# Substitutions at a nanobody interface with a Sphingopyxis protein

An arginine, long and positively charged, sits in one loop of the binding site on our target, a lipoprotein-related protein from Sphingopyxis. The rest of the site is a mix of strands and loops bearing both hydrophobic and charged residues. The binder is a 117-residue nanobody, whose framework supports the loops CDR1, CDR2 and CDR3.

Target sequence: MVRMLALGLSALALSACATTGEAENQQFTVSGSIAYRERIALPPTAQIEVRLDDVSLADAPSRTIARQAFGADGRQVPIDFLLRFDRRQIDPRHSYAVSARITGDDGKLMFITDTRNSVDFEGVSEVAMGTLNLVMVR

Starting nanobody: QLQLVESGGGLVQAGGSMRLSCAASGSIQGKNYGWHRQAPGKQRELVAAILLGDIYPDDSVKGRFTISRDNTKNTVYLQMNSLKVEDTAVYYCARPELVGGESQYYWGQGTQVTVSS

In silico complex, binder last:
Amino acid sequence: MVRMLALGLSALALSACATTGEAENQQFTVSGSIAYRERIALPPTAQIEVRLDDVSLADAPSRTIARQAFGADGRQVPIDFLLRFDRRQIDPRHSYAVSARITGDDGKLMFITDTRNSVDFEGVSEVAMGTLNLVMVR
Amino acid sequence: QLQLVESGGGLVQAGGSMRLSCAASGSIQGKNYGWHRQAPGKQRELVAAILLGDIYPDDSVKGRFTISRDNTKNTVYLQMNSLKVEDTAVYYCARPELVGGESQYYWGQGTQVTVSS
Repeated sequence: MVRMLALGLSALALSACATTGEAENQQFTVSGSIAYRERIALPPTAQIEVRLDDVSLADAPSRTIARQAFGADGRQVPIDFLLRFDRRQIDPRHSYAVSARITGDDGKLMFITDTRNSVDFEGVSEVAMGTLNLVMVR
Repeated sequence: QLQLVESGGGLVQAGGSMRLSCAASGSIQGKNYGWHRQAPGKQRELVAAILLGDIYPDDSVKGRFTISRDNTKNTVYLQMNSLKVEDTAVYYCARPELVGGESQYYWGQGTQVTVSS
């Protein structure tokens, strides 16, 4: 008399898994860290902005796909970032890049990414970029 | 060796407009560029930076100055509108670059901008 309980549990488990899987399939992430090698401590209230942009039109303003803005909060480089956005914002024929900036507590720009940091989404929904290098612009 | 040559400076009346150009000897695509200025008796300061389609104007010029570029001409521009006497300075084009992990600069020769009242 062990056969009467198996059918009810299987149906509920399948419904829960399907619902969860569909919601996660619409999200892309880009992660990494930012760093510079100058022996300069960030002010504790320095502001950091990391952006993913559509950069397909080389001579036109880029279009922002995702952004993370946060305070340094007493941290020093390397500082981690995580961009999360809807996968439908990515056109596979387009070019994408990540850039970052650090603004000091005086409101003046201290650092920006040194060069283009291209992102390739082909076949993946999660991209780890490693360390993005910053150049001092002050 | 990268060379940066500024042009377009001169005398302009307050409230006027002027456009500076920075011609690079090589491709500017994908690289960080900036305009800096040095007023008499002051230290050189960043005016605006550009990376890709992203611009970073200093607050003192925000809304009046616009940095831009033309990759086909390897040229970076600074459009200056609503000029004030305090904008009088030598303007330098610059490209910061990482050498050994530290920031170094390629500088142009500078171009004088004089704003008269």

All structures and binding outcomes here are computed, not measured. Each variant is compared with the baseline, the best design so far. Numbering is sequential along each chain and follows no antibody scheme. Target residues are marked as such, and all others are the binder's.

## 1. L52Q/G53E

Problem: Is L52Q/G53E predicted to make the nanobody a weaker binder?

Solution: Not weaker, just equivalent in the prediction, so the baseline stays. In CDR2, L52 packs against target V55 and R116. Q52 leaves the valine and hydrogen-bonds to the arginine, while E53 takes over the valine contact and forms a salt bridge to the arginine. G30 loses a backbone hydrogen bond, so gains and losses may cancel.

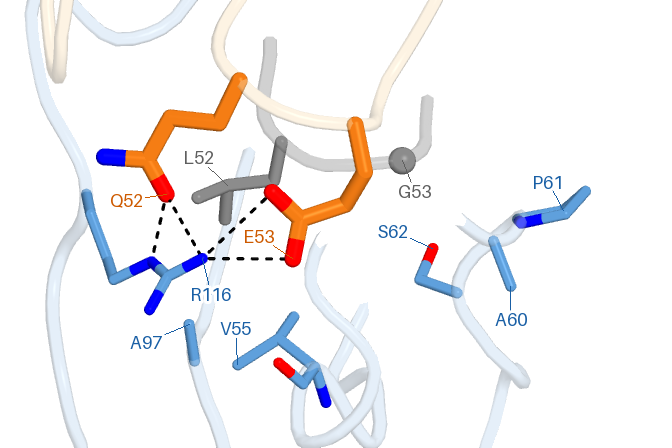
L52Q/G53E near target V55 and R116, with old side chains gray, new ones orange and target residues blue. Each close-up shows one of several predicted models, with close polar atoms joined by dashes; the text counts only contacts that most of the models share.

## 2. G30D

Problem: How does G30D affect modelled recognition of the target?

Solution: Predicted recognition improves, and G30D joins the baseline. In CDR1, G30 hydrogen-bonds through its backbone to target T115 and R116. Aspartate keeps those bonds and adds packing and a salt bridge with the arginine, which probably explains the gain. Elsewhere, R69 pairs with target D59.

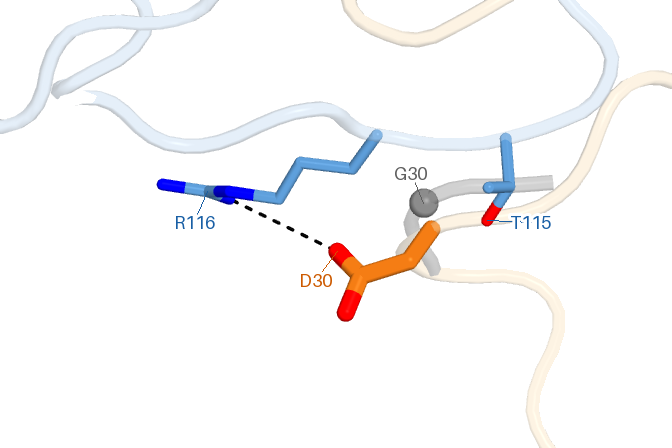
G30D beside target T115 and R116.

## 3. L51I/G101F

Problem: Does L51I/G101F give better predicted affinity than the baseline?

Solution: No, predicted affinity is far poorer, and neither substitution is kept. In CDR2, L51 rests against target T113 and T115, whereas isoleucine, which branches nearer the backbone, keeps only the latter contact. In CDR3, F101 merely grazes target R37 and E38, as glycine does. These small shifts do not explain so large a loss.

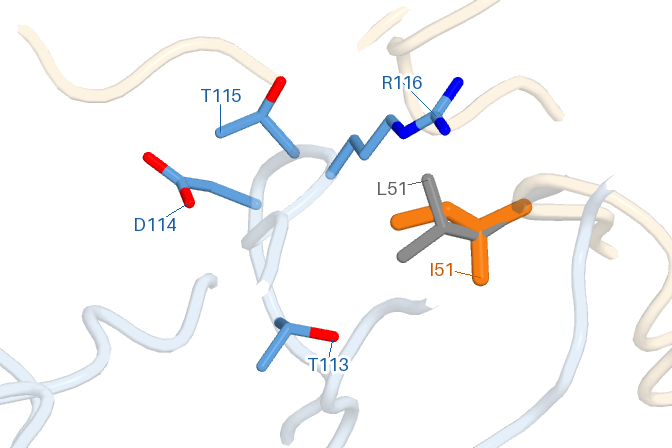
L51I beside target T113 and T115.

## 4. P96I

Problem: What is the likely effect of P96I?

Solution: Likely no real change in predicted binding, so proline stays. Both side chains lie against target V135 from CDR3, suggesting that either nonpolar shape serves here. Hydrogen bonds rearrange elsewhere without apparent benefit.

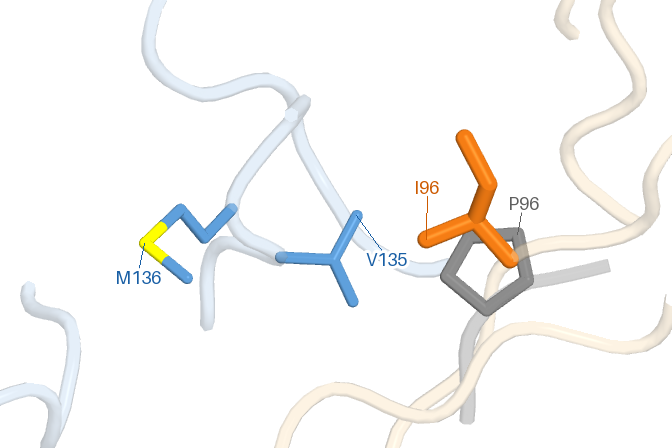
P96I beside target V135 and M136.

## 5. D30W/Y56W

Problem: Is D30W/Y56W expected to make the binder stickier?

Solution: No, it is predicted to be less sticky, and the baseline stands. W30 retains the backbone bonds and packing but cannot form a salt bridge with target R116. In CDR2, W56 touches target R101, L109 and I112, just as tyrosine does. The lost charge is the likelier cause, though this pair cannot establish that.

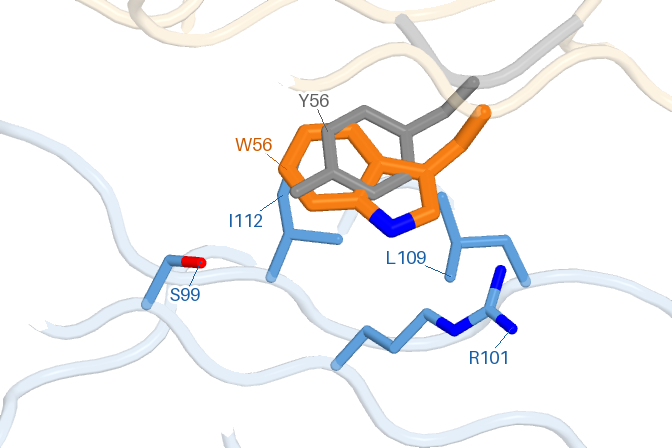
Y56W among target R101, L109 and I112.

## 6. Y56W/G101D

Problem: Does Y56W/G101D weaken predicted binding?

Solution: No, predicted binding is equivalent, and the baseline is unchanged. W56 again preserves tyrosine's packing partners, while D101 only brushes target R37. Tryptophan thus seems tolerated at position 56, which points toward D30W as the trouble in variant 5.

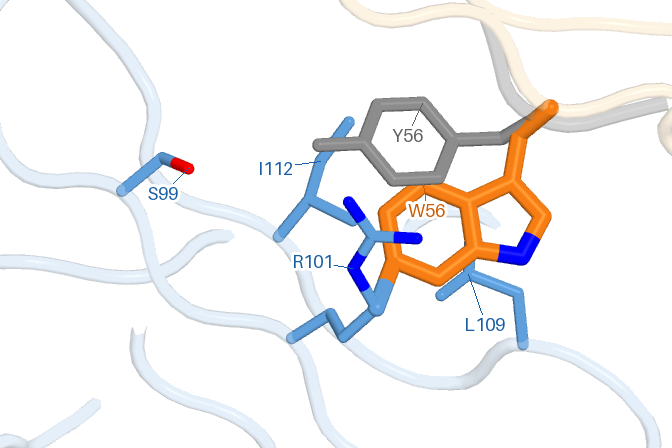
Y56W with target S99, R101, L109 and I112.

## 7. Y105W

Problem: What does Y105W do to modelled recognition?

Solution: Recognition is predicted to suffer, so tyrosine stays. In CDR3, Y105 hydrogen-bonds to the backbone of target M136. Tryptophan gives up that bond and leans on target V137 instead. The new hydrophobic contact apparently fails to repay the lost polar one.

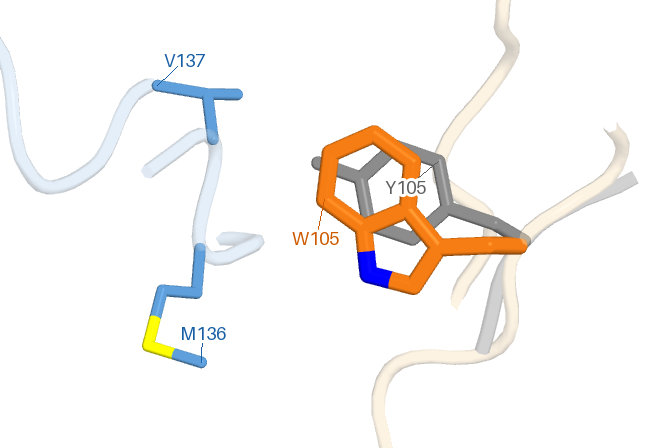
Y105W beside target M136 and V137.

## 8. N32L/D54W

Problem: Does N32L/D54W improve on the baseline's predicted affinity?

Solution: Yes, predicted affinity is better, and both substitutions are carried forward. In CDR1, N32 touches target I112 and hydrogen-bonds to the backbone of target T113. L32 packs against target I112 and D114, bonding backbone to backbone with the latter.

In CDR2, D54 forms a salt bridge with target R51 but lies near the like charge of target D53. W54 trades both for broad packing across target E49, R51, S99, A100 and R101. Improved packing at either position could account for the gain.

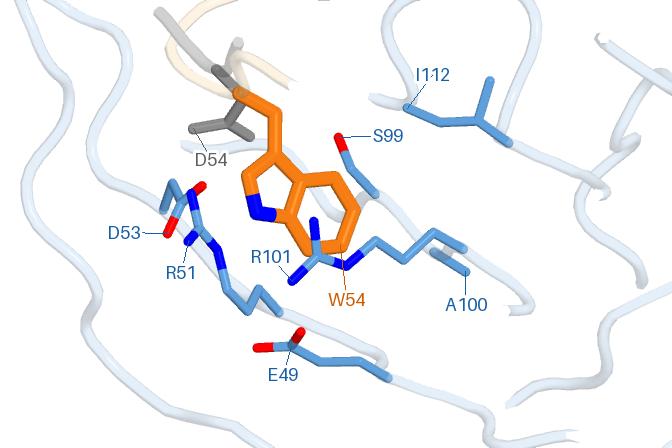
D54W among target E49, R51, D53, S99 and R101.

## 9. G53D/P96V

Problem: What is G53D/P96V likely to do?

Solution: Predicted binding shows no real change, and neither is kept. Glycine at binder position 53 scarcely reaches the target, whereas aspartate packs against target P61 and S62 and hydrogen-bonds to the serine. However, it approaches the negative target D53, and L52 loses its packing, which may offset those gains. V96 preserves proline's contact with target V135.

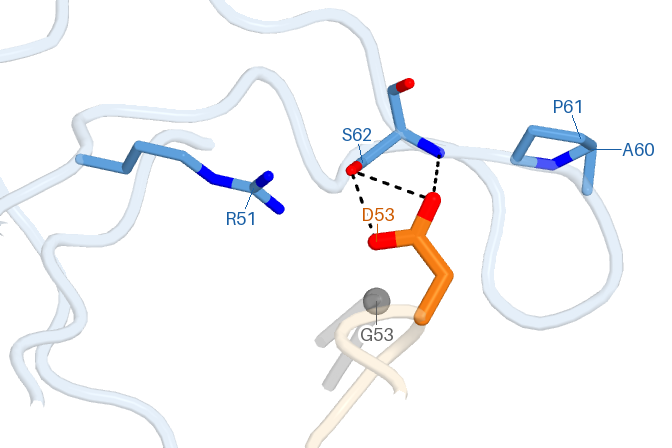
G53D near target R51, P61 and S62.

## 10. D30W/G53R

Problem: Does D30W/G53R make the modelled binder stickier?

Solution: No, it is predicted to be far less sticky, and the baseline holds. W30 again forfeits the salt bridge to target R116. R53 reaches along a loop, hydrogen-bonding to the backbone of target A58 and A60, while L52 loses contact with target V55. The bulky arginine may compound the cost of the missing acid, but its share is not isolated.

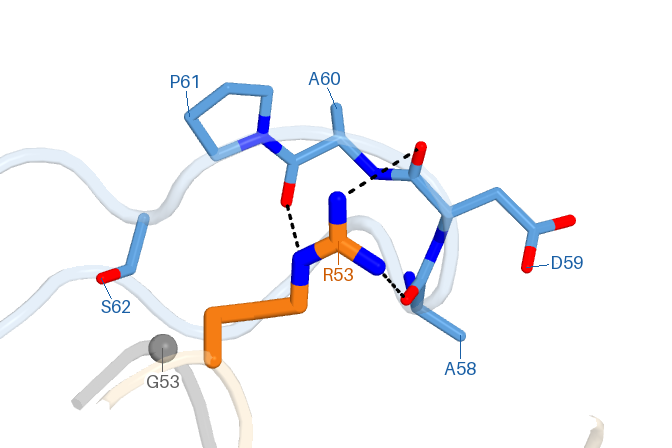
G53R beside target A58, D59, A60 and S62.

## 11. D30I

Problem: Would D30I be expected to give a weaker binder?

Solution: Yes, the prediction is a weaker binder, so aspartate stays. Isoleucine preserves the backbone bonds and the packing against target R116 but lacks the salt bridge. This single substitution supports the inference that position 30 needs negative charge, and that packing alone is not enough.

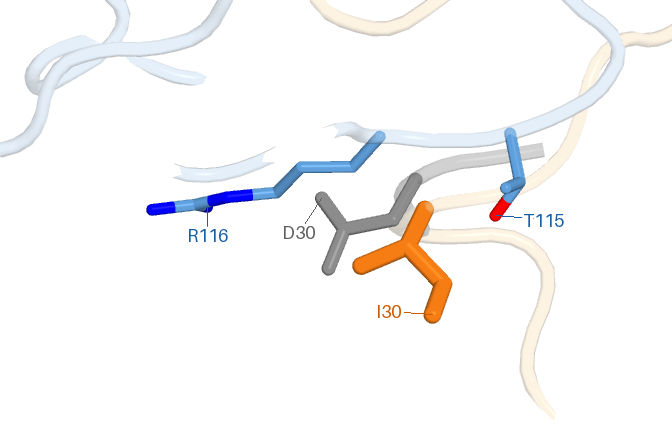
D30I beside target T115 and R116.

## 12. W54Y/Y56Q

Problem: How does predicted recognition respond to W54Y/Y56Q?

Solution: Modelled recognition suffers, and both are set aside. In the baseline, W54 spreads over the surface around target R51 and R101, and Y56 packs and hydrogen-bonds with target L109. Neither smaller replacement holds a lasting contact, and D58 loses its salt bridge to target K108. This stretch of CDR2 appears to loosen.

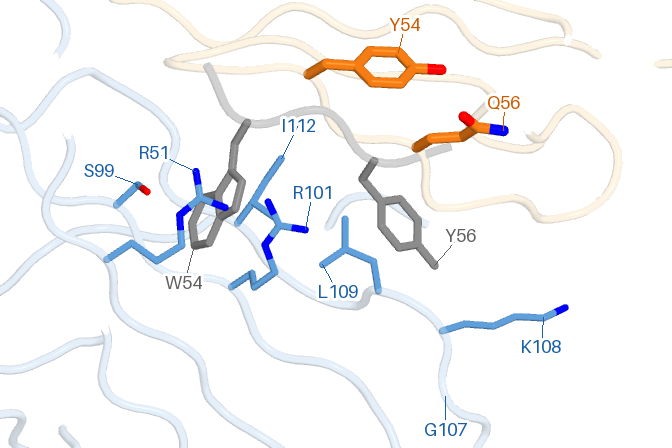
W54Y/Y56Q near target R51, R101, K108 and L109.

## 13. W54D/E97A

Problem: Is predicted affinity better with W54D/E97A than with the baseline?

Solution: Yes, predicted affinity is better, and this becomes the baseline. The restored D54 exchanges tryptophan's packing for a salt bridge to target R51 and a hydrogen bond to target S62, despite lying near target D53. In CDR3, E97 has no stable target contact, and A97 only skims target D114 and V135. Elsewhere, Y56 gains a hydrogen bond to target R51, and framework H36 gains one to the backbone of target V137.

Removing an acid near target D114 may relieve repulsion, though neither substitution is tested alone. The result also shows that the predicted advantage over variant 2 does not require W54.

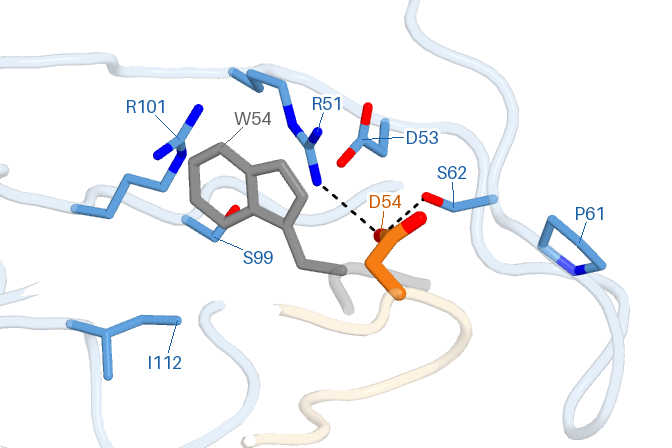
W54D among target R51, D53, S62 and R101.

## 14. L32T/L51I

Problem: What effect is likely from L32T/L51I?

Solution: A loss in binding is predicted, so both leucines stay. Each touches target I112, and neither replacement does, although T32 adds hydrogen bonds to the backbone of target T113 and D114. Those bonds may be poor compensation for less hydrophobic cover. Both variants containing L51I fare worse, but each carries a second substitution.

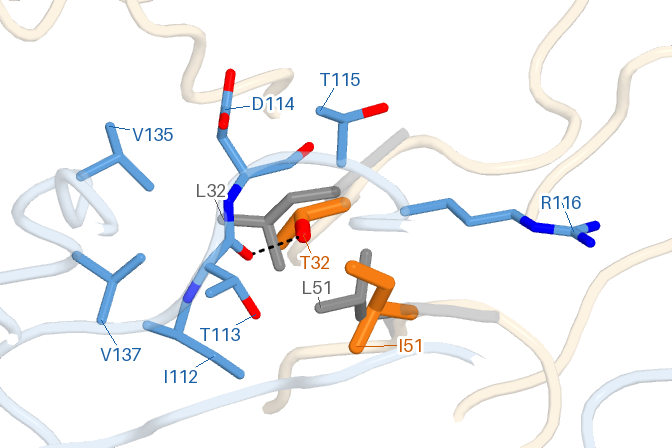
L32T/L51I near target I112, T113, D114 and T115.

## 15. L52V/S103G

Problem: Is the binder predicted to be stickier with L52V/S103G?

Solution: No, it is modelled as less sticky, and the baseline remains. V52 keeps leucine's contact with target R116 and adds target V55. In CDR3, S103 packs and hydrogen-bonds with target E38, which glycine hardly reaches. Losing the hydroxyl and making the loop more flexible are plausible causes, though valine may contribute.

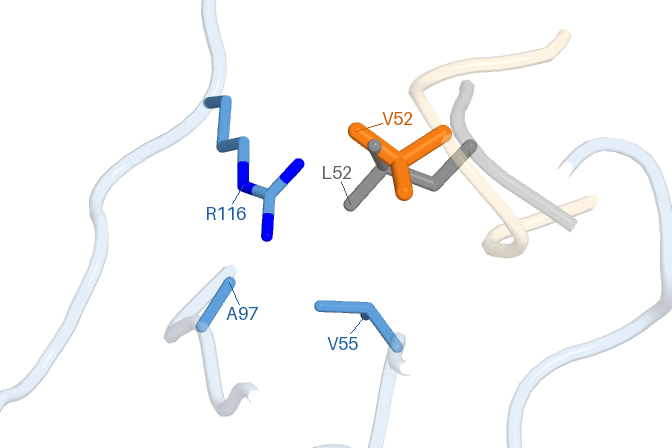
L52V beside target V55, A97 and R116.

## 16. G101D

Problem: Does G101D make for a weaker binder in the prediction?

Solution: Not weaker, just equivalent as computed, so glycine stays. D101 keeps glycine's backbone hydrogen bond to target R37 and adds a salt bridge to it. Meanwhile, H36 and P96 lose contacts with target V137, and framework L46 parts from target L109. These losses, or the cost of stripping water from the charges, may cancel the attraction.

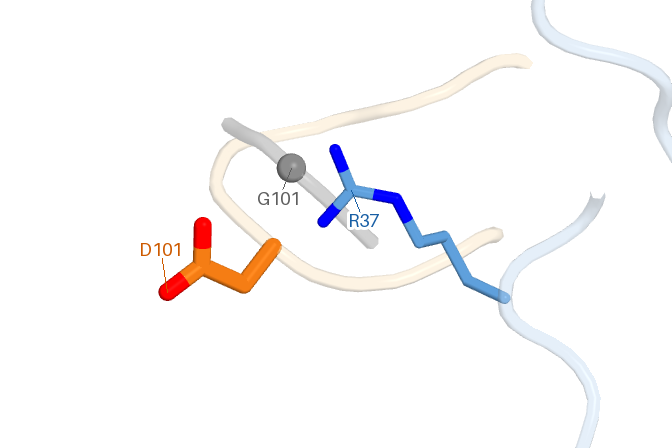
G101D beside target R37.

## 17. Y56F/L98N

Problem: What happens to modelled recognition with Y56F/L98N?

Solution: Predicted recognition suffers, and neither is kept. F56 retains the ring's packing but lacks the hydroxyl that bonds to target R51. In CDR3, L98 lies against target R37 and N133 and bonds through its backbone to target D114, whereas the polar N98 makes only glancing contact. Either loss could matter.

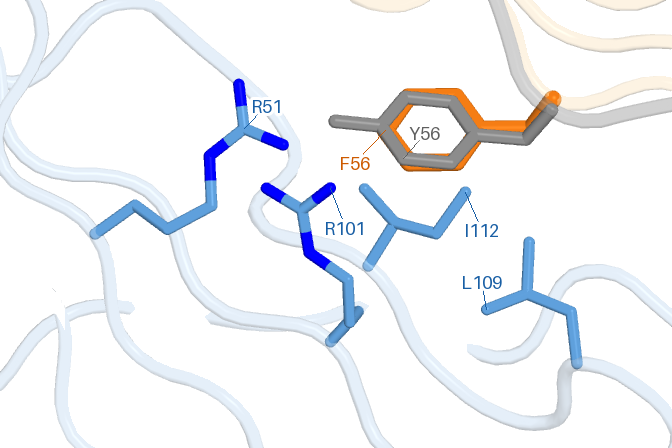
Y56F among target R51, R101, L109 and I112.

## 18. L32Y/D58Q

Problem: Does L32Y/D58Q raise predicted affinity above the baseline's?

Solution: No, predicted affinity is poorer, and the baseline stays. Y32 keeps leucine's contacts with target I112 and D114. In CDR2, the neutral Q58 loses aspartate's salt bridge to target K108. That is the most visible explanation, although tyrosine's bulk may also carry a cost.

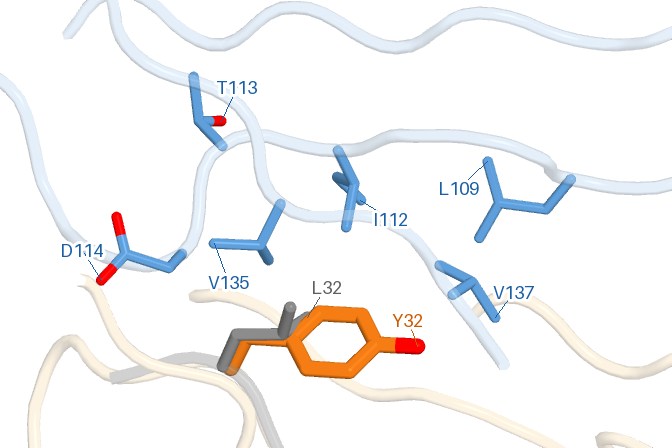
L32Y near target I112, T113 and D114.

## What this target wants

The best design is variant 13, which differs from the start by G30D/N32L/E97A. It is predicted to bind far better than the start, and its interface is modelled with confidence.

Its sequence: QLQLVESGGGLVQAGGSMRLSCAASGSIQDKLYGWHRQAPGKQRELVAAILLGDIYPDDSVKGRFTISRDNTKNTVYLQMNSLKVEDTAVYYCARPALVGGESQYYWGQGTQVTVSS

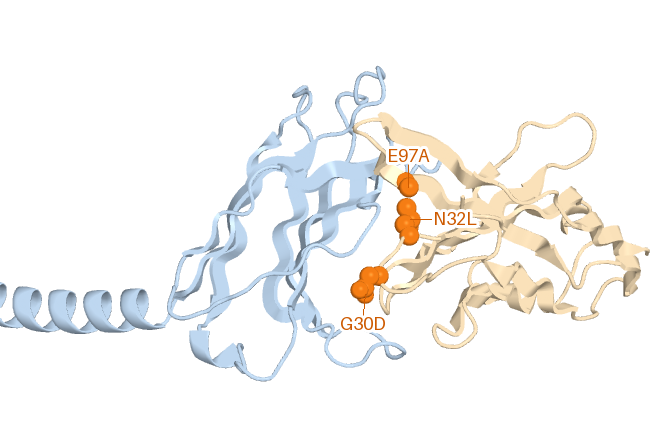
The whole complex, with the target pale blue, the binder pale orange and the G30D/N32L/E97A side chains as orange spheres.

The predictions most clearly favor aspartate at binder position 30, facing target R116, and tyrosine over tryptophan at 105, bonding to the backbone of target M136. On the less direct evidence of paired substitutions, they favor leucines at 32 and 51 against target I112, aspartate at 58 opposite target K108, and an aromatic residue at 56 over target L109. In CDR3 they lean toward alanine at 97, leucine at 98 and serine at 103, beside target E38. Position 54 appears to accommodate aspartate or tryptophan, with the best design pairing aspartate with target R51.

The predictions argue against removing the acid at 30, introducing a bulky positive residue at 53, or giving up packing at 32, 56 and 98 for small polar side chains, though only the first is tested alone. Nonpolar swaps at 96 and added acids at 53 or 101 bring no evident benefit, so a new salt bridge is best judged together with whatever the rest of the interface gives up.